Designing a Small Binder for a Transposase

The surface this binder covers is mostly helical, with greasy and aromatic side chains lying beside positively charged arginines. It belongs to a transposase from Pseudomonadota. All structures and binding outcomes here are computational estimates, and none has been measured.

Target: MLPFYYGKYRSIHKRFKDWCDKDIFSRLFKSVQNPDLQEVMLDSTIARAHACATGYDKDDNQAIGRSVGGITTKIHAMTDALGNPIEILLSEGKTHDSKVANLLKNVYNTKVIADRAYHSNEIRQHIQSISSEAVIPCKSNTLNHIPFDSHVYKERHLIENFFSKIKHFRRVFSRFDKTISAYIGMIKLACTFIWLLRNYFCAQNLAIFC

The starting design, a 69-residue minibinder that meets the target with two helices: MILMKILRVMLRILEDFDDMAEIEARERRRGRDYEEELDELLSRDEPDADEFEEKVDEFFEEKERKKKQ

A model of the two together, with the target as the first chain:
């Protein structure tokens, strides 16, 4: 052990930011995935930004927005049929339409499950363009209701379970990171951890976790 | 084995950051100096960041070899 702690013990935090800037956690997250693509699920959740995450990047788009509940970041996710994460995007709480295309960029010929907040002509047209079926309820004020497979829709609780799992980590539940790179790195670290645990325990103890 | 070492380091990183977040949230709310408490937390035994980078590189190299087979 070296006699000074300056720089050495703070280096893991600097290295964490460097790893995020180099997309290490995105690469790990992609590399550990083994998704069941019979269906994909879309949803979003809100994380409150801690005061220390604000004020330094006001001029940059760091996906921090203002809502009635305070300063927030919206986490957009796509999961596989079992609720395992495939893609994560951040926003300041703006519309879902622009994020849906990015979430779905590498999927086709599947079923896309999402709640009624995702009902829009643009989203439904995009899902059709990737040879996929929309499993999305219409909003209550829609004049022309579009039917959807309500039995498949019941699987949506699996993406809610996913959000519950990652929000167990305090830095995911509340955003402390000032940049998108650091915050999405933290989320993808948690997602990689979930994939690795599932793969590891399924290989060694199938009766409990699979 | 490589995945288990990566998993342990990732778990440690998540736990350390949860502890830091707790200290920062509590003490900033009270307007108190928390740097000494953070220095104590950071002086704990930590995963070797150099070892983490090495194991991650080994993991990606192994994945590339398997793709070419």
């Amino acid at each position: 052990m070296l006699p000074f702690y300056y720089g050495k013990y703070r280096s893991i935090h600097k290295r964490f930011k460097d790893w995020c800037d180099k997309d290490i956690f995105s690469r790990l997250f992609k590399s550990v995935q083994n998704p069941d693509l019979q269906e994909v699920m879309l949803d979003s959740t809100i994380a409150r930004a801690h005061a220390c995450a604000t004020g330094y990047d006001k001029d940059d788009n760091q996906a921090i927005g203002r809502s009635v509940g305070g300063i927030t970041t919206k986490i957009h996710a796509m999961t596989d049929a079992l609720g395992n994460p495939i893609e994560i995007l951040l926003s300041e709480g703006k519309t879902h339409d622009s994020k849906v295309a990015n979430l779905l960029k590498n999927v086709y010929n599947t079923k896309v499950i999402a709640d009624r907040a995702y009902h829009s002509n643009e989203i439904r047209q995009h899902i059709q363009s990737i040879s996929s079926e929309a499993v999305i309820p219409c909003k209550s004020n829609t004049l022309n209701h579009i039917p959807f497979d309500s039995h498949v829709y019941k699987e949506r609780h699996l993406i809610e379970n996913f959000f519950s799992k990652i929000k167990h980590f305090r830095r995911v539940f509340s955003r402390f990171d000032k940049t998108i790179s650091a915050y999405i790195g933290m989320i993808k670290l948690a997602c990689t951890f979930i994939w690795l645990l599932r793969n590891y325990f399924c290989a060694q103890n199938l009766a409990i976790f699979c | 084995m490589i995945l288990m070492k990566i998993l342990r380091v990732m778990l440690r990183i998540l736990e350390d950051f949860d502890d830091m977040a707790e200290i920062e949230a509590r003490e900033r709310r009270r307007g108190r100096d928390y740097e000494e408490e953070l220095d104590e937390l950071l002086s704990r035994d930590e995963p070797d960041a150099d070892e983490f980078e090495e194991k991650v590189d080994e993991f990606f190299e192994e994945k590339e070899r398997k793709k070419k087979q």

Each candidate adds mutations to the current lead, at first this starting design, and is compared with it. Mutated positions are always the binder's.

Problem: What follows from M to Y at position 10 and A to H at position 25? M10 rests against target L189 and T192, while A25 has no steady contact.

Solution: The candidate ranks lower and is set aside. It has no reliable predicted pose, so poor fit of the rigid tyrosine is only a guess.

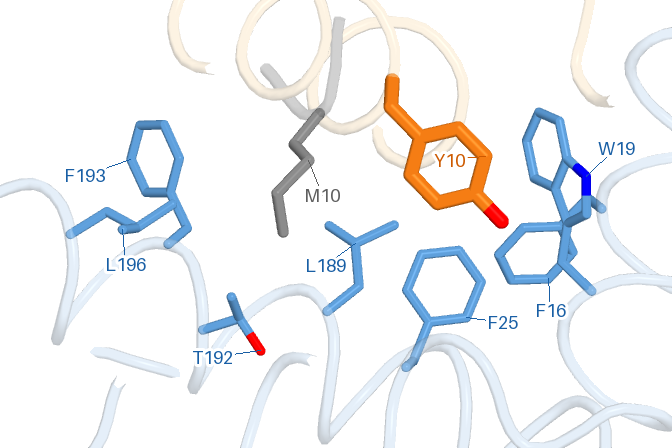
M to Y at position 10, overlaid on the earlier pose near target L189 and T192, with the old side chain gray, the new orange and the target blue. In every panel, a dashed line is a polar contact in that particular model; only those that persist from model to model count as bonds in the text.

Problem: How about L to R at position 11 and D to A at position 18? L11 lies on target F193, and D18 hydrogen-bonds to the backbone of target R170.

Solution: Computed binding goes up, making this the current lead. Both new residues only graze the target. The binder shifts, however, and its D16, L41 and R44 form polar bonds with target R10, which may explain the gain.

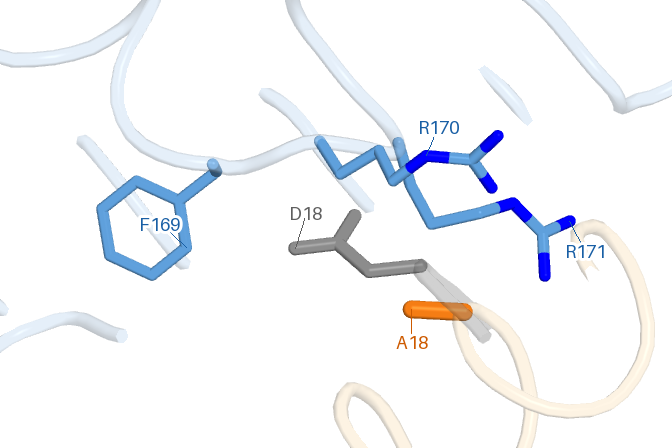
D to A at position 18, beside target F169, R170 and R171.

Problem: What do L to D at position 42 and P to R at position 47 bring? L42 leans on target R10, and P47 on target I12.

Solution: This candidate ranks higher and takes over as the current lead. R47 has no steady partner, but D42 hydrogen-bonds to target S11 and the backbone of S11 and I12. Aspartate suits the exposed backbone amides at the start of a helix, a plausible benefit here. The pose also moves, trading the recent bonds to target R10 for a salt bridge from binder E35.

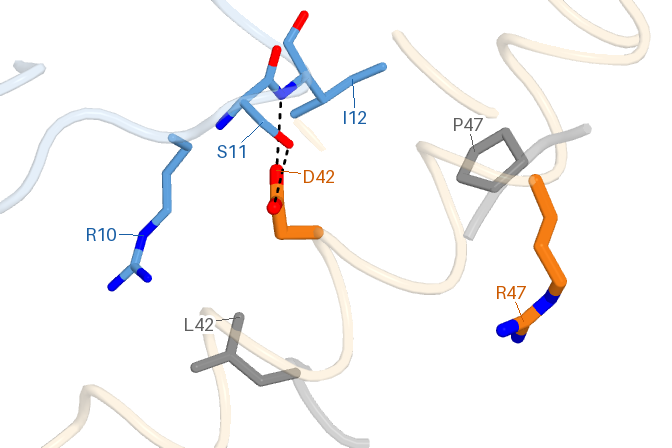
L to D at position 42 and P to R at position 47, with target R10, S11 and I12.

Problem: Where do E to P at position 53 and V to E at position 56 take the design? E53 forms a salt bridge with target R15 and a hydrogen bond with W19, and V56 touches target I24.

Solution: Computed binding goes down sharply, with no dependable pose, and the lead stays. Proline cannot make those bonds and tends to break helices, while glutamate may sit badly beside isoleucine.

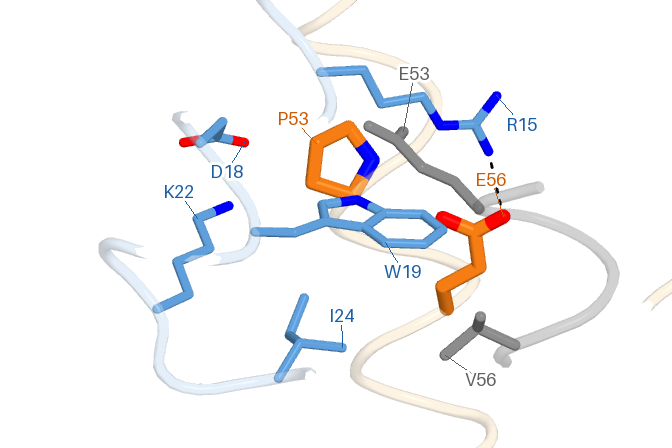
E to P at position 53 and V to E at position 56, near target R15, W19 and I24.

Problem: Consider E to W at position 24 and E to Y at position 46. E24 skims target F4, Y6 and G7, whereas E46 hydrogen-bonds to target S11 and I12 and pairs with R15. What happens?

Solution: The candidate ranks far lower and is dropped. Its pose is too uncertain to read, though either large ring could crowd the interface.

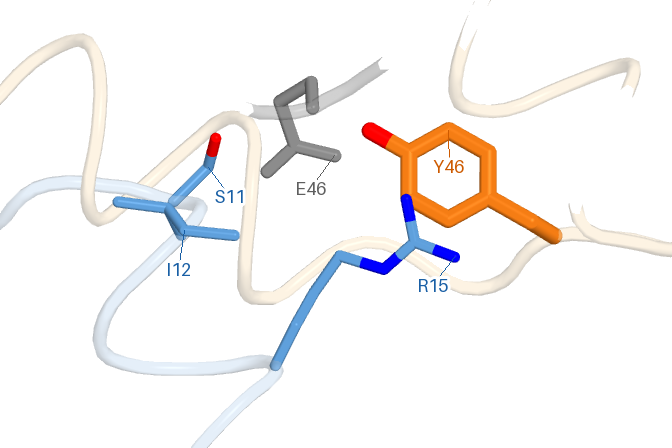
E to Y at position 46, overlaid on the earlier pose with target S11, I12 and R15.

Problem: What comes of L to Y at position 3 and R to K at position 28? L3 nestles against target V32 and L196, and R28 brushes target Y6.

Solution: Computed binding goes down, so the lead holds. K28 has no steady contact, and Y3 turns to target N199 and Y200. The binder shifts and its M10 leaves target F16 and W19, suggesting that tyrosine fits leucine's spot poorly.

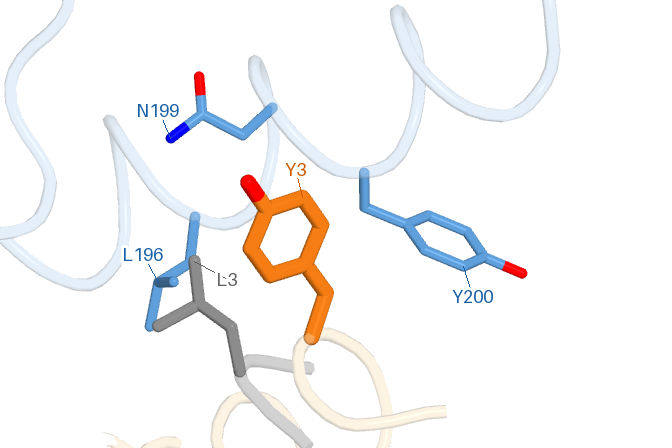
L to Y at position 3, with target L196, N199 and Y200.

Problem: How does the design fare with E to M at position 15, F to M at position 17 and D to A at position 45? E15 has no steady partner, F17 contacts target I12, H13, F16 and R171, and D45 touches target I12.

Solution: It ranks higher and becomes the current lead. M15 stays unengaged, M17 keeps its predecessor's partners except R171, and A45 and binder M20 rest on target I12. A flexible methionine and an uncharged alanine may suit that greasy residue, but no mutation is tested alone.

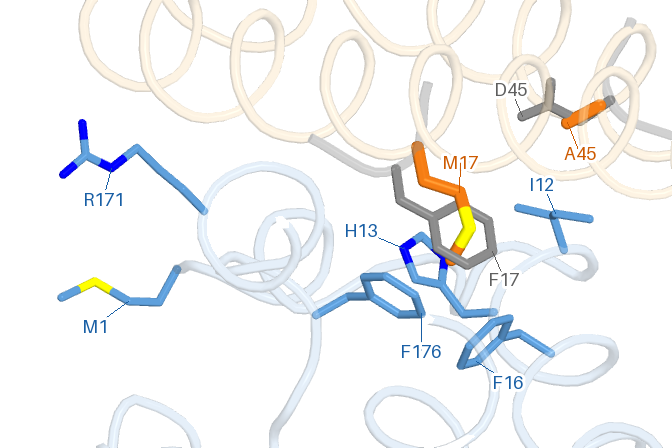
F to M at position 17 and D to A at position 45, around target I12, H13, F16 and R171.

Problem: What about L to W at position 14 and D to N at position 50? L14 sits on target F173, and D50 forms a salt bridge with target R15.

Solution: Down goes computed binding, and neither mutation is kept. W14 reaches target F169, M186 and L189 instead, while N50 retains only a hydrogen bond to R15. Binder D42 and E46 lose their bonds to the target I12 backbone. Added bulk or lost charge could be responsible.

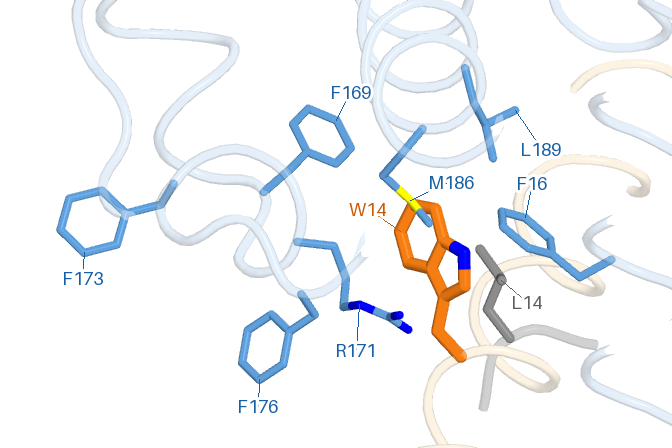
L to W at position 14, among target F169, F173, M186 and L189.

Problem: What results from L to M at position 7, E to M at position 46 and V to L at position 56? L7 covers target F193 and L196, E46 bonds to target S11, I12 and R15, and V56 grazes target I24.

Solution: The ranking is about level, and the lead is retained. M46 lies against the same residues without polar bonds, M7 adds target L28 and T192, and L56 also meets L28. New packing may offset the lost bonds.

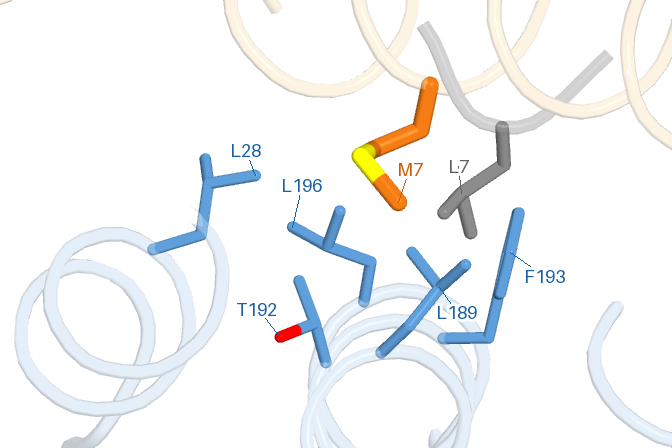
L to M at position 7, near target L28, T192, F193 and L196.

Problem: Take I to V at position 6, which brushes target L28, and L to I at position 38, which lies along target R10. What is the effect?

Solution: Computed binding hardly moves, and the lead stands. Both replacements keep the same partners, as might be expected of such similar side chains.

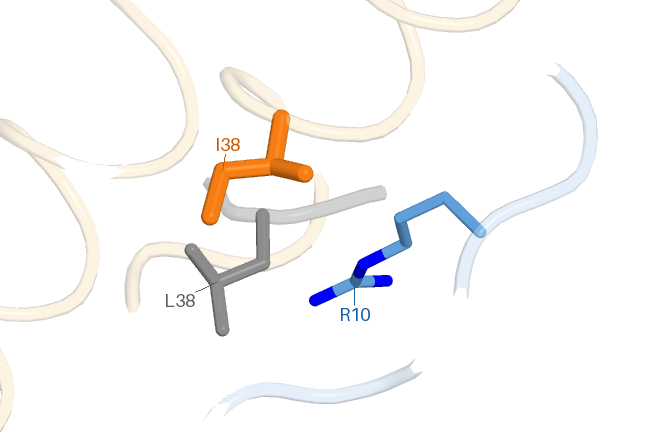
L to I at position 38, beside target R10.

Problem: What if I to V at position 6, by target L28, comes with F to Y at position 59, where the ring rests on target L28 and S31?

Solution: The candidate ranks about the same and is not adopted. V6 still grazes L28, and Y59 keeps the ring contacts while hydrogen-bonding to S31. That bond may merely replace one with water.

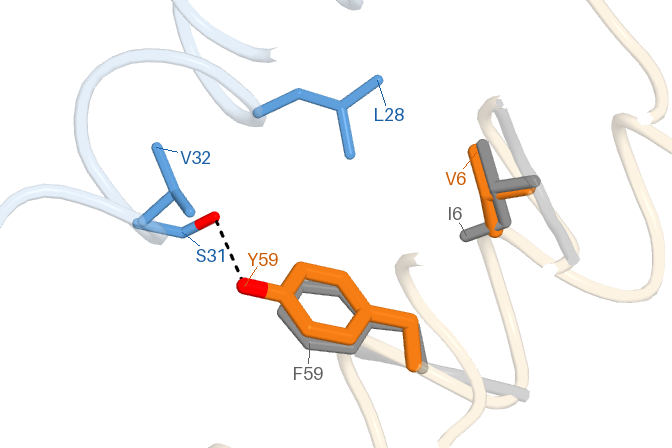
F to Y at position 59 and I to V at position 6, with target L28, S31 and V32.

Problem: How do L to P at position 3 and E to K at position 46 play out? L3 contacts target V32 and L196, and E46 bonds to target S11, I12 and R15.

Solution: Computed binding goes down, leaving the lead in place. P3 loses V32, and K46 scarcely reaches S11 and R15. Lysine is probably repelled by the arginine, which neutral methionine would not be.

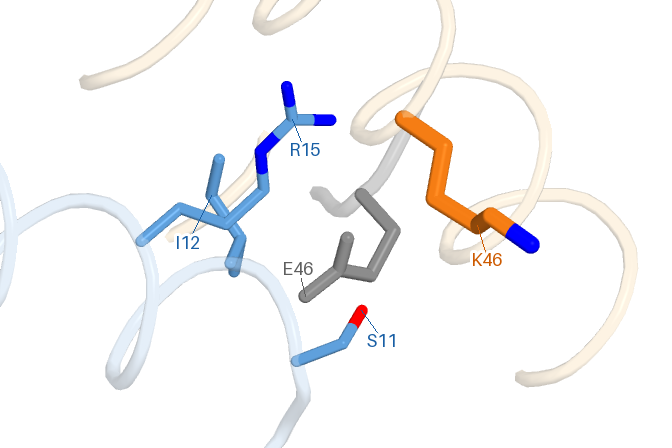
E to K at position 46, near target S11, I12 and R15.

Problem: What follows M to A at position 10 and E to K at position 24? M10 now spans target W19, F25 and L189, and E24 has no steady contact.

Solution: This one ranks lower and is discarded. The pose shifts, K24 grazes target H13, and A10 keeps only L189. Alanine likely underfills a space that tyrosine may have overfilled.

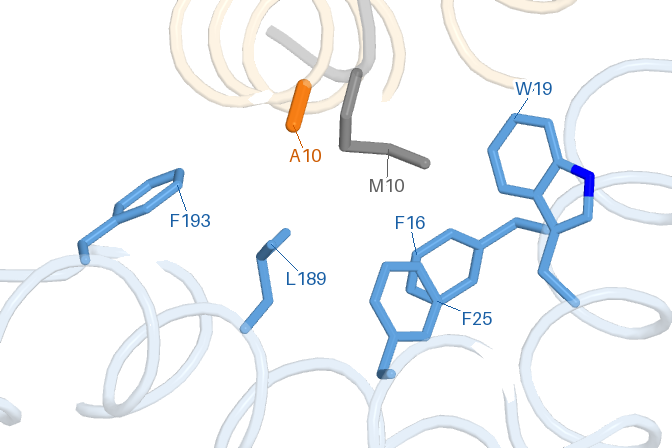
M to A at position 10, among target W19, F25 and L189.

Problem: Where does the ranking go with A to F at position 49 and F to L at position 60? A49 sits against target R15 and W19, and F60 against target R27 and L28.

Solution: It goes far lower, and the lead remains. F49 adds target I12 and F16, while L60 loses L28. The binder shifts and its M10 leaves target W19 and F25, so the new ring may act as a wedge.

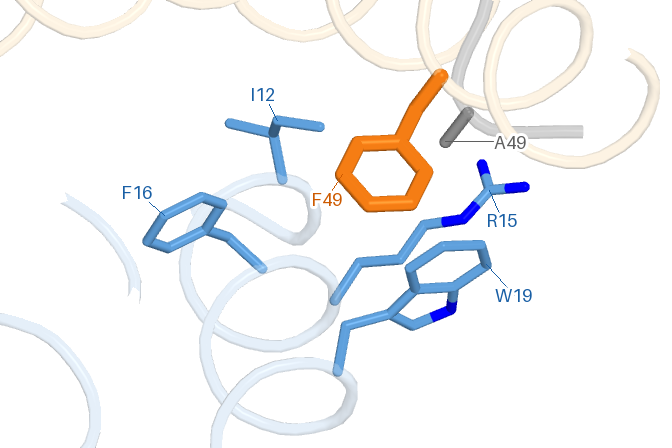
A to F at position 49, with target I12, R15, F16 and W19.

Problem: What do L to Q at position 14, A to I at position 21 and A to E at position 49 do? L14 touches target F173, A21 has no steady partner, and A49 meets target R15 and W19.

Solution: Computed binding goes down steeply, and the mutations are left behind. Q14 moves to target V172, I21 stays unengaged, and E49 forms a salt bridge with R15. Yet the pose shifts, and binder D42 and E46 lose the target I12 backbone. Position 49 may again be overcrowded, or glutamine too polar for position 14.

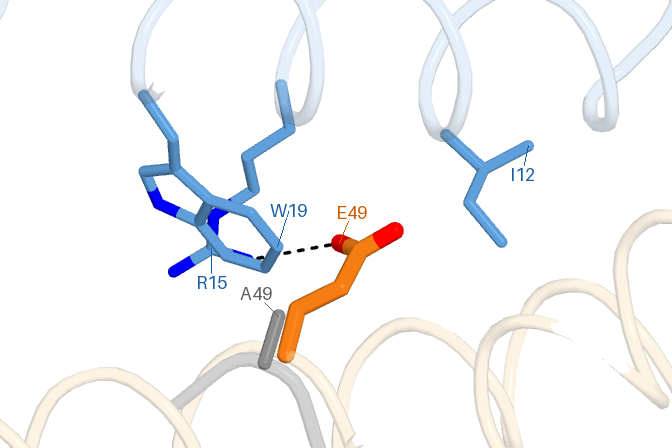
A to E at position 49, near target I12, R15 and W19.

The best design comes from the seventh candidate and ranks far higher than the start, with a confidently predicted interface. It carries R11, M15, M17, A18, D42, A45 and R47.

Final design: MILMKILRVMRRILMDMADMAEIEARERRRGRDYEEELDELDSRAERDADEFEEKVDEFFEEKERKKKQ

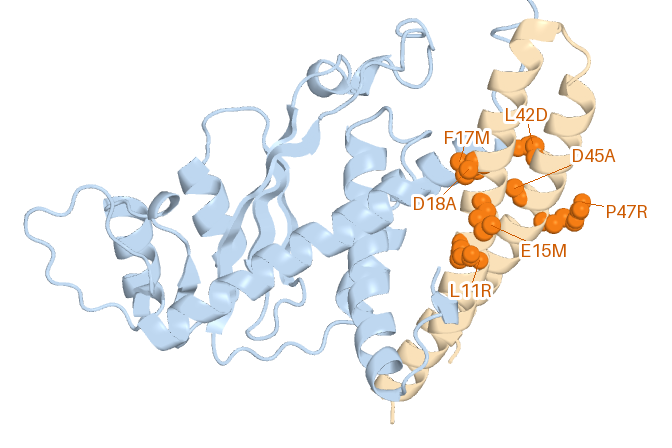
The final complex, with the target pale blue, the binder pale orange and the changed side chains as orange spheres.

Since mutations always come in groups, lessons about single positions are inferences. On the binder's first helix, the predictions favor medium-sized greasy side chains: L3 and L7 against target L196, M10 between target W19, F25 and L189, L14 on target F173, and M17 over target I12, H13 and F16.

On the second helix, they favor acids facing the target's arginines and exposed backbone: E35 at R10, D42 at S11 and I12, and E46, D50 and E53 around R15, although methionine at 46 is tolerated alongside other mutations. Alanine suits binder positions 45 and 49, and rings at 59 and 60 cover target L28. The predictions discourage proline at 3 or 53, large rings at 3, 10, 14 or 46, alanine at 10, glutamine at 14, lysine at 46 and larger side chains at 49, even when these add contacts.